Nanobody replacements at a thioredoxin interface

The target was thioredoxin from Chitinophaga skermanii, a member of a family of small disulfide-exchange proteins.

Target sequence: MIFVTSDNRFESDVLYVDKLVLVDVVAEWCRPCKEMRPIMEELAKTFAGKLIVGLIDLDSNPKTAKHYKIHSIPTFLLFKNGKLVEKIVGAHPMAEFVKHIEKHGSV

Starting nanobody (VHH): QVQLQESGGGLVQPGGSLRLSCAASGSDVSLYVVGWYRQAPGKQREPVAISLPDGSTKYAEPVKGRFTISRDNAQNKVYLQMNSLKPEDTAVYYCWLHDEYTGEISWGQGTQVTVSS

This is the structural model for those sequences.
Amino acid sequence: MIFVTSDNRFESDVLYVDKLVLVDVVAEWCRPCKEMRPIMEELAKTFAGKLIVGLIDLDSNPKTAKHYKIHSIPTFLLFKNGKLVEKIVGAHPMAEFVKHIEKHGSV
Amino acid sequence: QVQLQESGGGLVQPGGSLRLSCAASGSDVSLYVVGWYRQAPGKQREPVAISLPDGSTKYAEPVKGRFTISRDNAQNKVYLQMNSLKPEDTAVYYCWLHDEYTGEISWGQGTQVTVSS
């Protein structure tokens, strides 16, 4: 299950979570972002109980985009205990995300 | 490295028209998602018009029917035709590109549009 977050909800949805949180930064006009959605859903399923996967729209959430200096989409922000531990720029195969998640996977 | 330069902004009366131009260098605009954002003083930057490489376009609701985005691939330019301008359209207008392969977004420096009654 992929949740949708926003500038107003980011703190509670992402930062105050005691699991790994992977946030997919996207926009409606971004075709590679849409192509990555099945991989994000598979990651949420594969790592259920350990990883929460979220989505934030760049255009409607400029405060979060500015704060994390989002200059490319898709961009994926991996948080552990409220701290950004990985910033993954661009589309990647699922194996690349699995590597990052397992690197930080003890909670 | 893609560089973008906007032009065509200025002061215009309500009901008037302007055509913004965006010249790109360092890459071929035909390969990119291109568009225009605007930012009014004290407000967040917002999308205005988007053109996809397949020729499809999208417009923000407040500008539908009044603004038209277009491309001139031969001159490597993107245009925004703005008709029936309103004071609410006053903003700095930014041209941008999105490279679908790298994910990168490139921005121009912006051009001021002022619609004054």
């Amino acid at each position: 299950m992929i949740f949708v977050t926003s500038d107003n909800r980011f703190e509670s949805d992402v930062l105050y979570v005691d699991k790994l949180v992977l946030v997919d930064v996207v926009a409606e006009w971004c075709r590679p972002c849409k192509e990555m959605r099945p991989i994000m859903e598979e990651l949420a399923k594969t790592f259920a109980g350990k990883l929460i996967v979220g989505l934030i729209d760049l255009d409607s959430n400029p405060k979060t985009a500015k704060h994390y200096k989002i200059h490319s989409i898709p961009t994926f922000l991996l948080f552990k205990n409220g701290k950004l531990v990985e910033k993954i720029v661009g589309a990647h195969p699922m194996a690349e995300f699995v590597k990052h998640i397992e690197k930080h996977g003890s909670v | 490295q893609v560089q973008l330069q906007e032009s065509g902004g200025g002061l215009v009366q309500p009901g008037g028209s302007l055509r913004l131009s965006c010249a790109a260098s360092g890459s071929d605009v035909s390969l990119y998602v291109v568009g225009w954002y605007r930012q009014a003083p004290g407000k967040q930057r917002e999308p205005v018009a988007i053109s996809l490489p397949d020729g499809s376009t999208k417009y923000a609701e407040p500008v539908k029917g009044r603004f038209t985005i277009s491309r001139d691939n031969a001159q490597n330019k993107v245009y925004l035709q703005m008709n029936s301008l309103k004071p609410e359209d006053t903003a700095v207008y930014y041209c941008w590109l999105h490279d679908e392969y790298t994910g990168e977004i490139s921005w121009g420096q912006g051009t001021q549009v002022t619609v004054s009654s």

The site comprised the target's loop residues Glu28, Trp29, Cys30, Asp59, His71 to Pro74, Gly90 and Ala91, with Arg31, Pro32, Pro62, Lys63 and Lys66 in helices. All structures and binding outcomes here came from computation, and none from experiment. Both chains are numbered sequentially, without an antibody numbering scheme.

Initially, binder Ile50, Trp96, His98 and Ile105 surrounded target Trp29. In CDR3, Gly103 and Ile105 made backbone hydrogen bonds with target Ile73 and His71, respectively. Binder Lys58 formed a salt bridge with target Glu28, as did binder Glu100 with target Arg31. Framework Tyr37 and Pro47 met target Asp59, and Gln44 met target Pro62. Each mutant was built from and compared with the best design so far, called the template.

The I50F mutant, altered in CDR2, underperformed the starting design in silico. Isoleucine had rested against target Trp29, and phenylalanine kept that contact while also reaching Glu28. The added contact did not explain the decline, and Ile50 stayed.

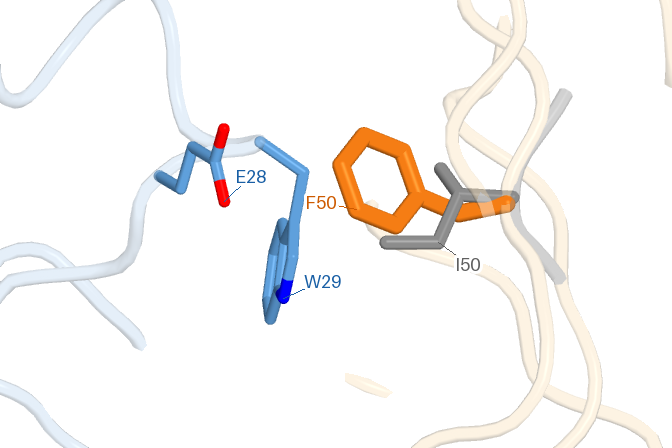
I50F is shown with the old side chain in gray, the new one in orange, and target Glu28 and Trp29 in blue. Here and below, any dashes link polar atoms that lie close in one sampled model; the text follows the consensus of the predictions, so the two can differ.

With I105F in CDR3, the nanobody outperformed the template in silico. Phenylalanine preserved the contact with target Trp29 and the backbone bond to His71, and extended to target Leu58, Ser72 and Ile73. The broader ring probably filled this largely nonpolar patch better, outweighing a lost hydrogen bond between binder Tyr37 and target Asp59. I105F was carried forward.

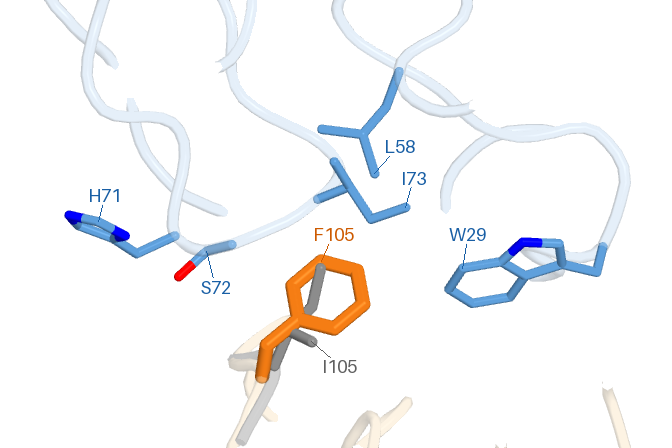
I105F is shown with target Trp29, Leu58, His71, Ser72 and Ile73.

F105T, at the same position, underperformed by a wide margin, and no reliable binding arrangement was predicted. Small, polar threonine presumably could not span the surface from target Trp29 to Ile73 that the ring had covered.

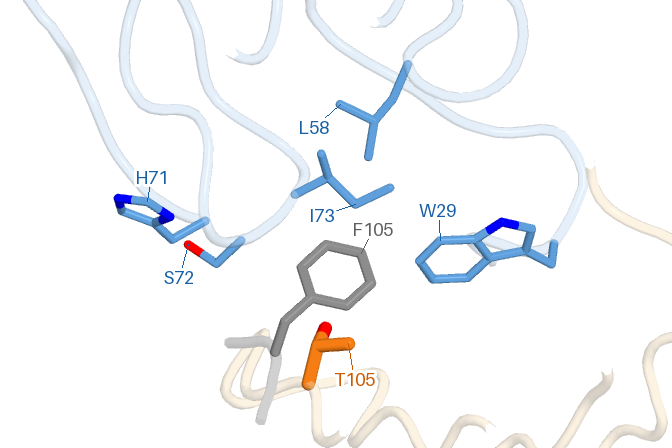
F105T appears beside target Trp29, Leu58 and His71 to Ile73.

The CDR3 pair G103D and F105Y also fell far below the template in silico, leaving the complex uncertain. Aspartate put a charge where glycine had bonded to the backbone of target Ile73, and tyrosine added a hydroxyl to the ring beside target Trp29. Either polar group might have been costly to bury.

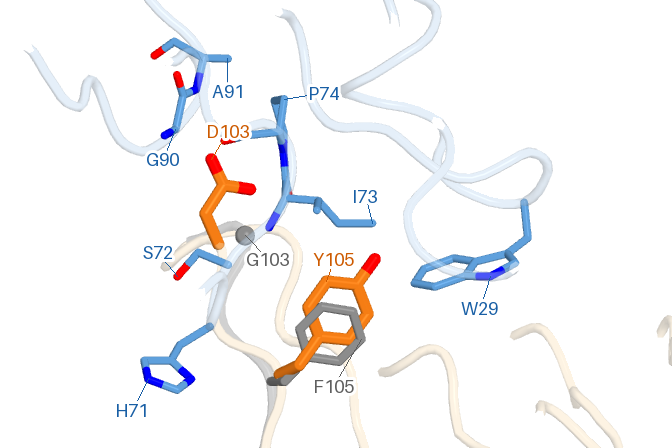
G103D and F105Y are overlaid on the earlier pose, near target Trp29, Ile73, Pro74 and Ala91.

Combining V33L in CDR1 with I50V in CDR2 gave a mutant that underperformed severely. Both original side chains had touched target Trp29, and the mutant could not be placed reliably. Lengthening one and shortening the other may have spoiled the fit around the indole.

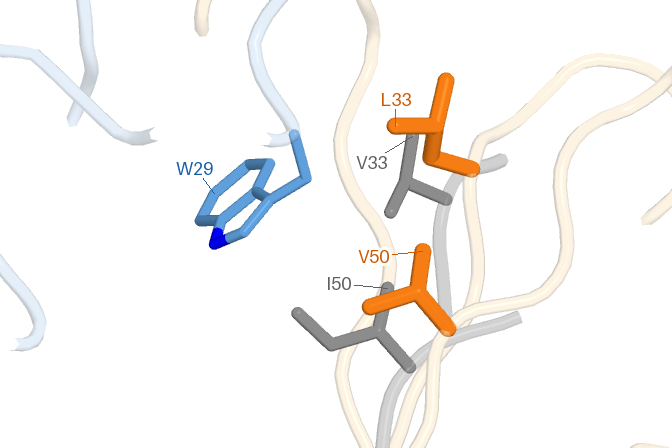
V33L and I50V are drawn with target Trp29.

E104D, in CDR3, substantially underperformed the template in silico. Glutamate had only grazed target His71 and Ser72, whereas the shorter aspartate hydrogen-bonded to Ser72. Binder Tyr37 regained its bond to target Asp59, while binder Gln44 left target Lys63. These modest shifts did not account for so large a loss.

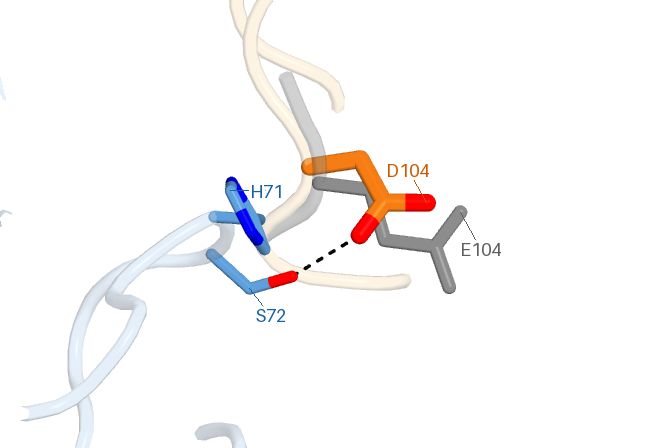
E104D is shown next to target His71 and Ser72.

A mutant carrying E100D and F105L in CDR3 underperformed heavily. The shorter acid still touched target Pro32 but lost the salt bridge to Arg31. Leucine kept target Trp29 and the His71 backbone bond but gave up Leu58, Ser72 and Ile73. Reduced reach at either position could have been responsible.

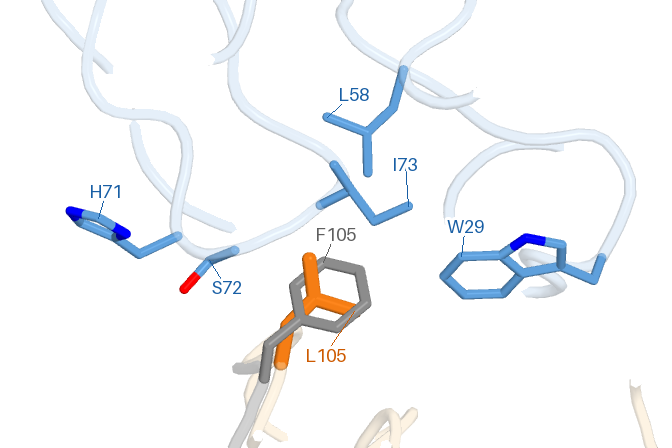
F105L is shown among target Trp29, Leu58, His71, Ser72 and Ile73.

W96R with E104P, both in CDR3, underperformed greatly in silico and yielded no dependable complex. Arginine put a charge where binder Trp96 had lain against target Trp29. Proline constrained the backbone between the binder residues bonded to target Ile73 and His71. Both were plausible causes, but their effects were not separated.

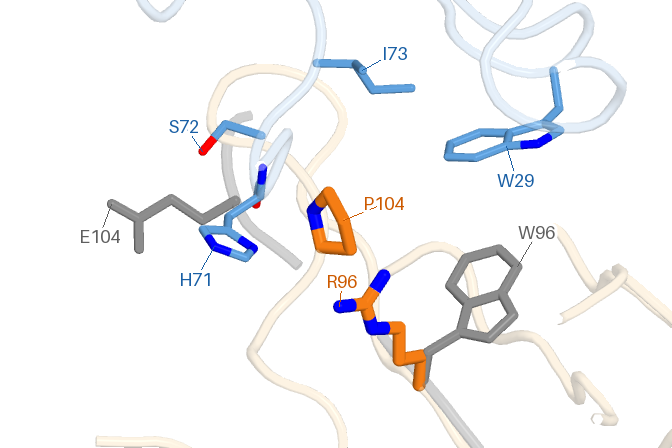
W96R and E104P are superimposed on the earlier pose, with target Trp29 and His71 to Ile73.

The CDR3 replacements H98F and G103F together outperformed the template in silico. Phe98 gave up histidine's hydrogen bond to the target Ile73 backbone, but still touched Trp29 and Ile73 and added Pro32. Phe103 retained glycine's backbone bond with target Ile73, gained a backbone hydrogen bond to Ser72, and laid its ring against Pro32, Pro74, Gly90 and Ala91. Meanwhile, binder Phe105 lost its bond to target His71 and its contact with Ser72. Covering more nonpolar surface probably outweighed these losses, although neither replacement could be credited alone. Both joined Phe105 in the template.

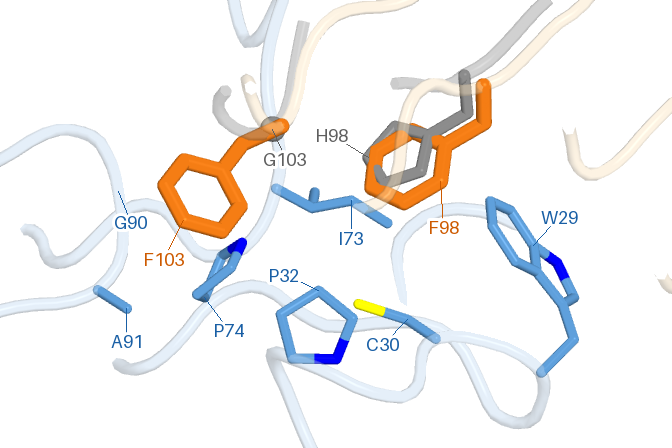
H98F and G103F are shown with target Trp29, Pro32, Ile73, Pro74, Gly90 and Ala91.

E100M plus F103N underperformed this template by a large margin, with no trustworthy placement on the target. Methionine removed the negative charge beside target Arg31, and asparagine offered a small polar amide to the surface around target Pro74 and Ala91. Both seemed poorer chemical matches.

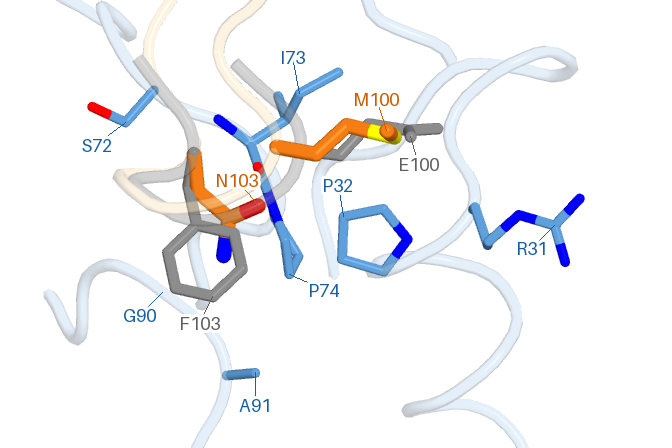
E100M and F103N are laid onto the earlier pose, beside target Arg31, Pro32, Pro74 and Ala91.

Pairing K58S in CDR2 with F103L also led to severe underperformance in silico and an unresolved binding mode. Binder Lys58 had only brushed target Glu28 in this template, whereas Phe103 had been extensively engaged. Loss of the flat ring was therefore the likelier cause, though it was not isolated.

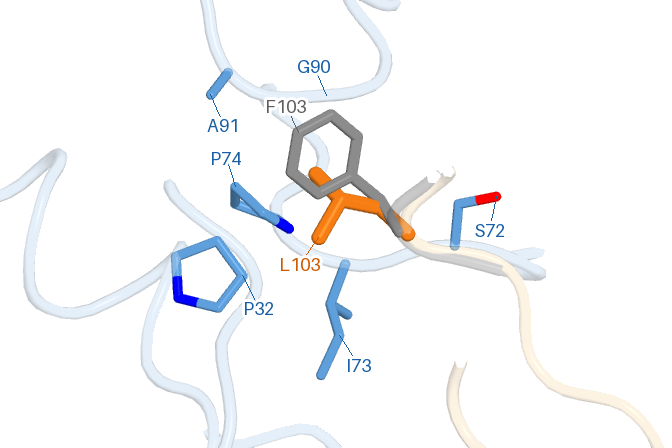
F103L is overlaid on the earlier pose, with target Pro32, Pro74, Gly90 and Ala91.

The mutant with F103G and E104P greatly underperformed and had no credible predicted complex. Returning to glycine removed the ring from target Pro32, Pro74, Gly90 and Ala91, while proline may have distorted the neighboring backbone that paired with target Ile73.

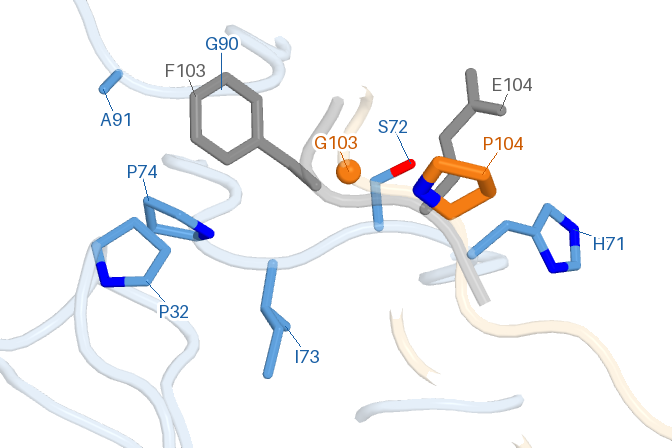
F103G and E104P are placed on the earlier pose, near target Pro32, His71 to Pro74 and Ala91.

V33N in CDR1, together with F98G, fell far short of the template in silico. Valine had touched target Trp29, and phenylalanine had spanned Trp29, Pro32 and Ile73. The new contacts could not be assigned, but an amide and a missing side chain probably left this hydrophobic region poorly covered.

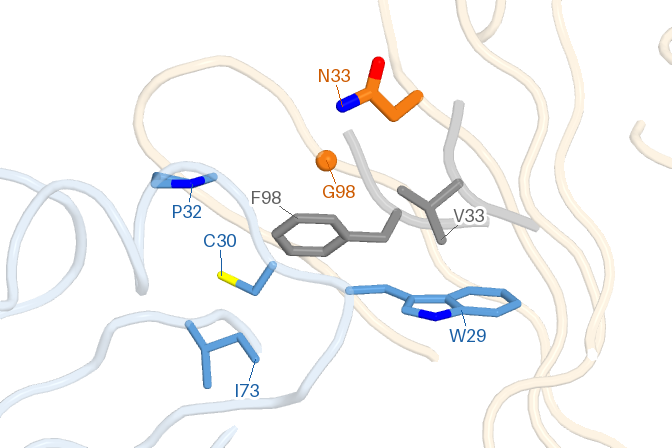
V33N and F98G appear with target Trp29, Cys30, Pro32 and Ile73.

With L52V in CDR2 and F105Y, the nanobody again underperformed steeply. Binder residue 52 remained at the fringe of target Trp29. Tyr105 kept target Trp29 and Ile73 but exchanged Leu58 for His71 and Ser72. The hydroxyl may have displaced the ring from its nonpolar seat, although an effect of Val52 could not be excluded.

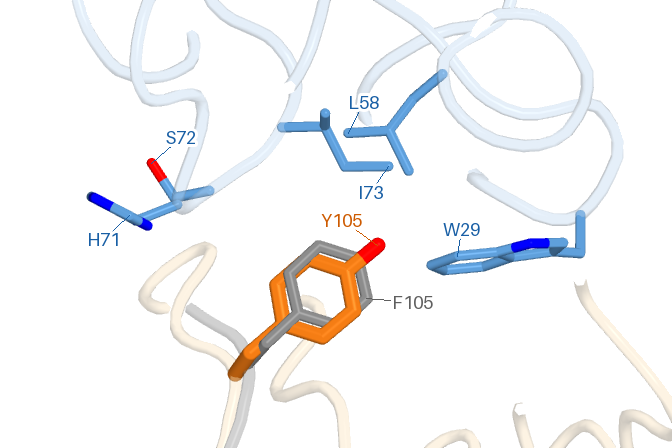
F105Y is drawn with target Trp29, Leu58, His71, Ser72 and Ile73.

I50F, repeated on the template bearing Phe98, Phe103 and Phe105, underperformed in silico, this time by a large margin. Residue 50 still met target Trp29, and new contacts included a hydrogen bond from binder Tyr37 to that tryptophan. However, binder Val33 lost touch with it. The ring may have rearranged its neighbors unfavorably in this setting.

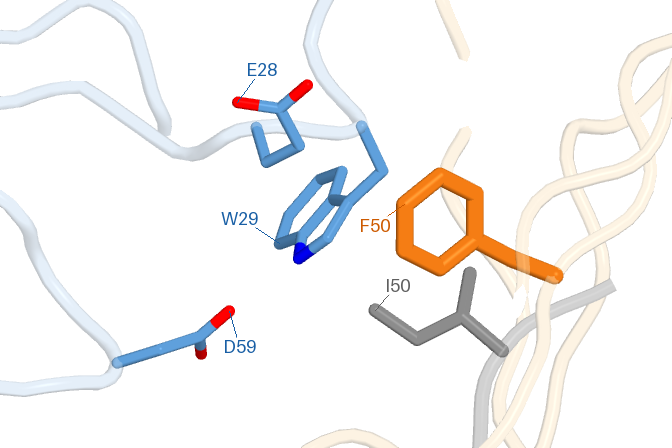
I50F is shown beside target Glu28, Trp29 and Asp59.

The CDR2 mutant combining I50L and P53I outperformed the template in silico. Leucine lay against target Trp29 as isoleucine had, and neither proline nor isoleucine at position 53 made a persistent target contact. The contacts thus left the gain unexplained, though altered branching or a freer loop backbone might have helped. Both replacements were carried forward.

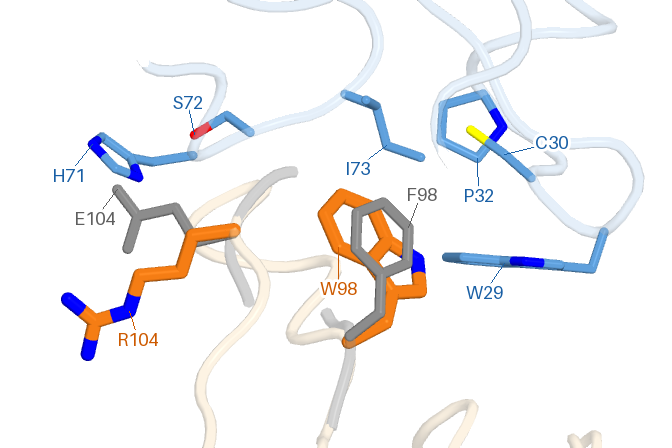
CORRECTION

I skipped a mutant in the order above, and it belongs before the I50L and P53I result.

Let me restate that portion in its proper sequence: F98W with E104R, both in CDR3 and made on the template that still had Ile50 and Pro53, underperformed severely and gave no reliable complex. Tryptophan may have been too bulky for the space Phe98 occupied among target Trp29, Pro32 and Ile73, while arginine reversed the charge near target His71 and Ser72. Neither was kept, and the I50L and P53I mutant then became the template.

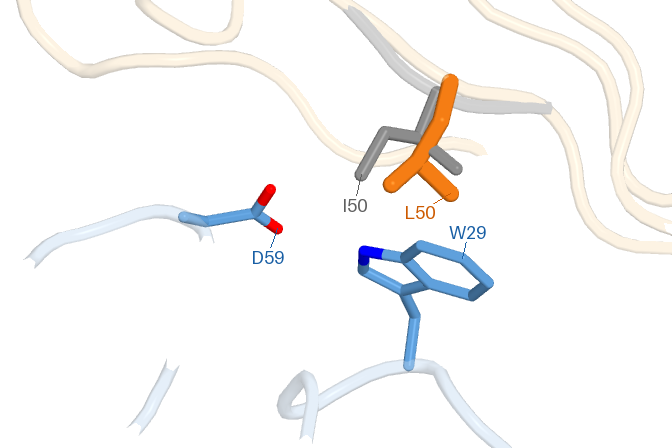
I50L is shown with target Trp29 and Asp59.

L50F with F105L performed about level with the new template in silico. Phe50 added target Glu28 to its Trp29 contact, binder Leu52 settled against Trp29, and binder Lys58 shifted its packing from Trp29 to Glu28. Leu105 kept target Trp29 and lost Ile73, but recovered the backbone bond to His71. Gains and losses may have balanced, and the template was unchanged.

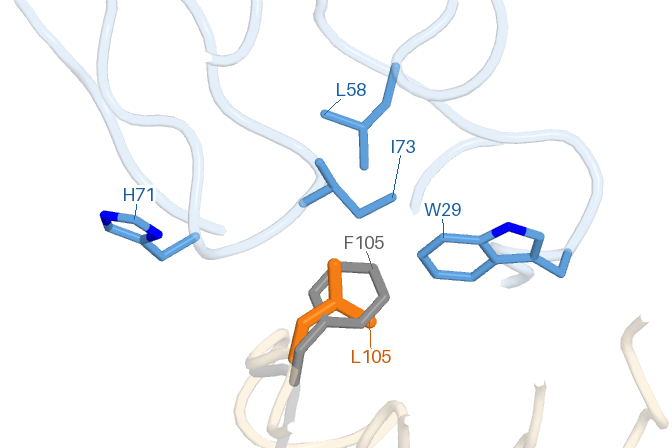
F105L appears with target Trp29, Leu58, His71 and Ile73.

L50F combined with E104L underperformed in silico. Leu104, like glutamate, scarcely reached target His71 and Ser72. Phe50 stayed on target Trp29 and binder Leu52 joined it, but binder Val33 and Lys58 withdrew. Repacking around the indole may have been the cost, though the replacements were not tested separately on this template.

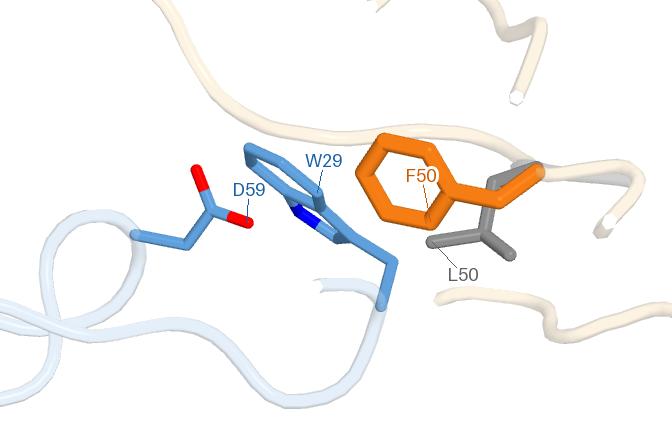
L50F is drawn beside target Trp29 and Asp59.

The best design overall carried I50L, P53I, H98F, G103F and I105F. It far outperformed the starting nanobody in silico, and its interface was predicted with confidence.

Final sequence: QVQLQESGGGLVQPGGSLRLSCAASGSDVSLYVVGWYRQAPGKQREPVALSLIDGSTKYAEPVKGRFTISRDNAQNKVYLQMNSLKPEDTAVYYCWLFDEYTFEFSWGQGTQVTVSS

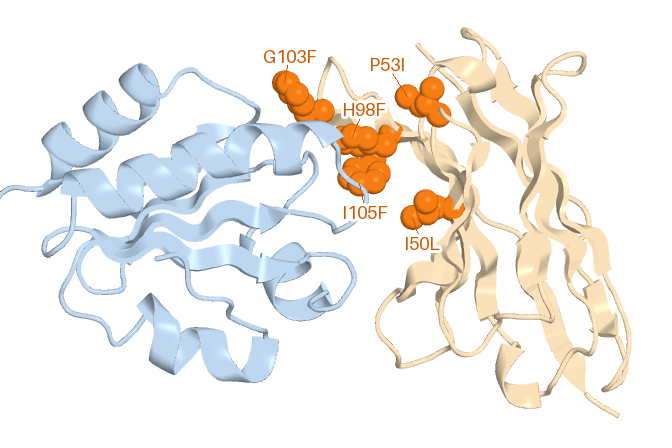
The whole final complex is shown with the target in pale blue, the binder in pale orange, and side chains that differ from the start as orange spheres.

The predictions favored a hydrophobic enclosure for target Trp29, built from binder Val33, Leu50, Trp96, Phe98 and Phe105. They also favored phenylalanine at binder position 103, covering target Pro32, Pro74, Gly90 and Ala91 while its backbone paired with Ile73. Of the retained replacements, only I105F was shown to help on its own, and leucine there was tolerated in one combination. Around this core, the best design kept binder Lys58 and Glu100 in salt bridges with target Glu28 and Arg31, and binder Tyr37 hydrogen-bonded to target Asp59.

The predictions disfavored small or polar replacements at binder positions 98, 103 and 105, including tyrosine at 105, although most of that evidence came from paired replacements. Phenylalanine at 50 never improved on a template, and every mutant that altered Val33, Trp96, Glu100 or the lightly engaged Glu104 underperformed. Predicted binding was best with phenylalanines in CDR3, an aliphatic side chain at 50, and the surrounding charges left intact.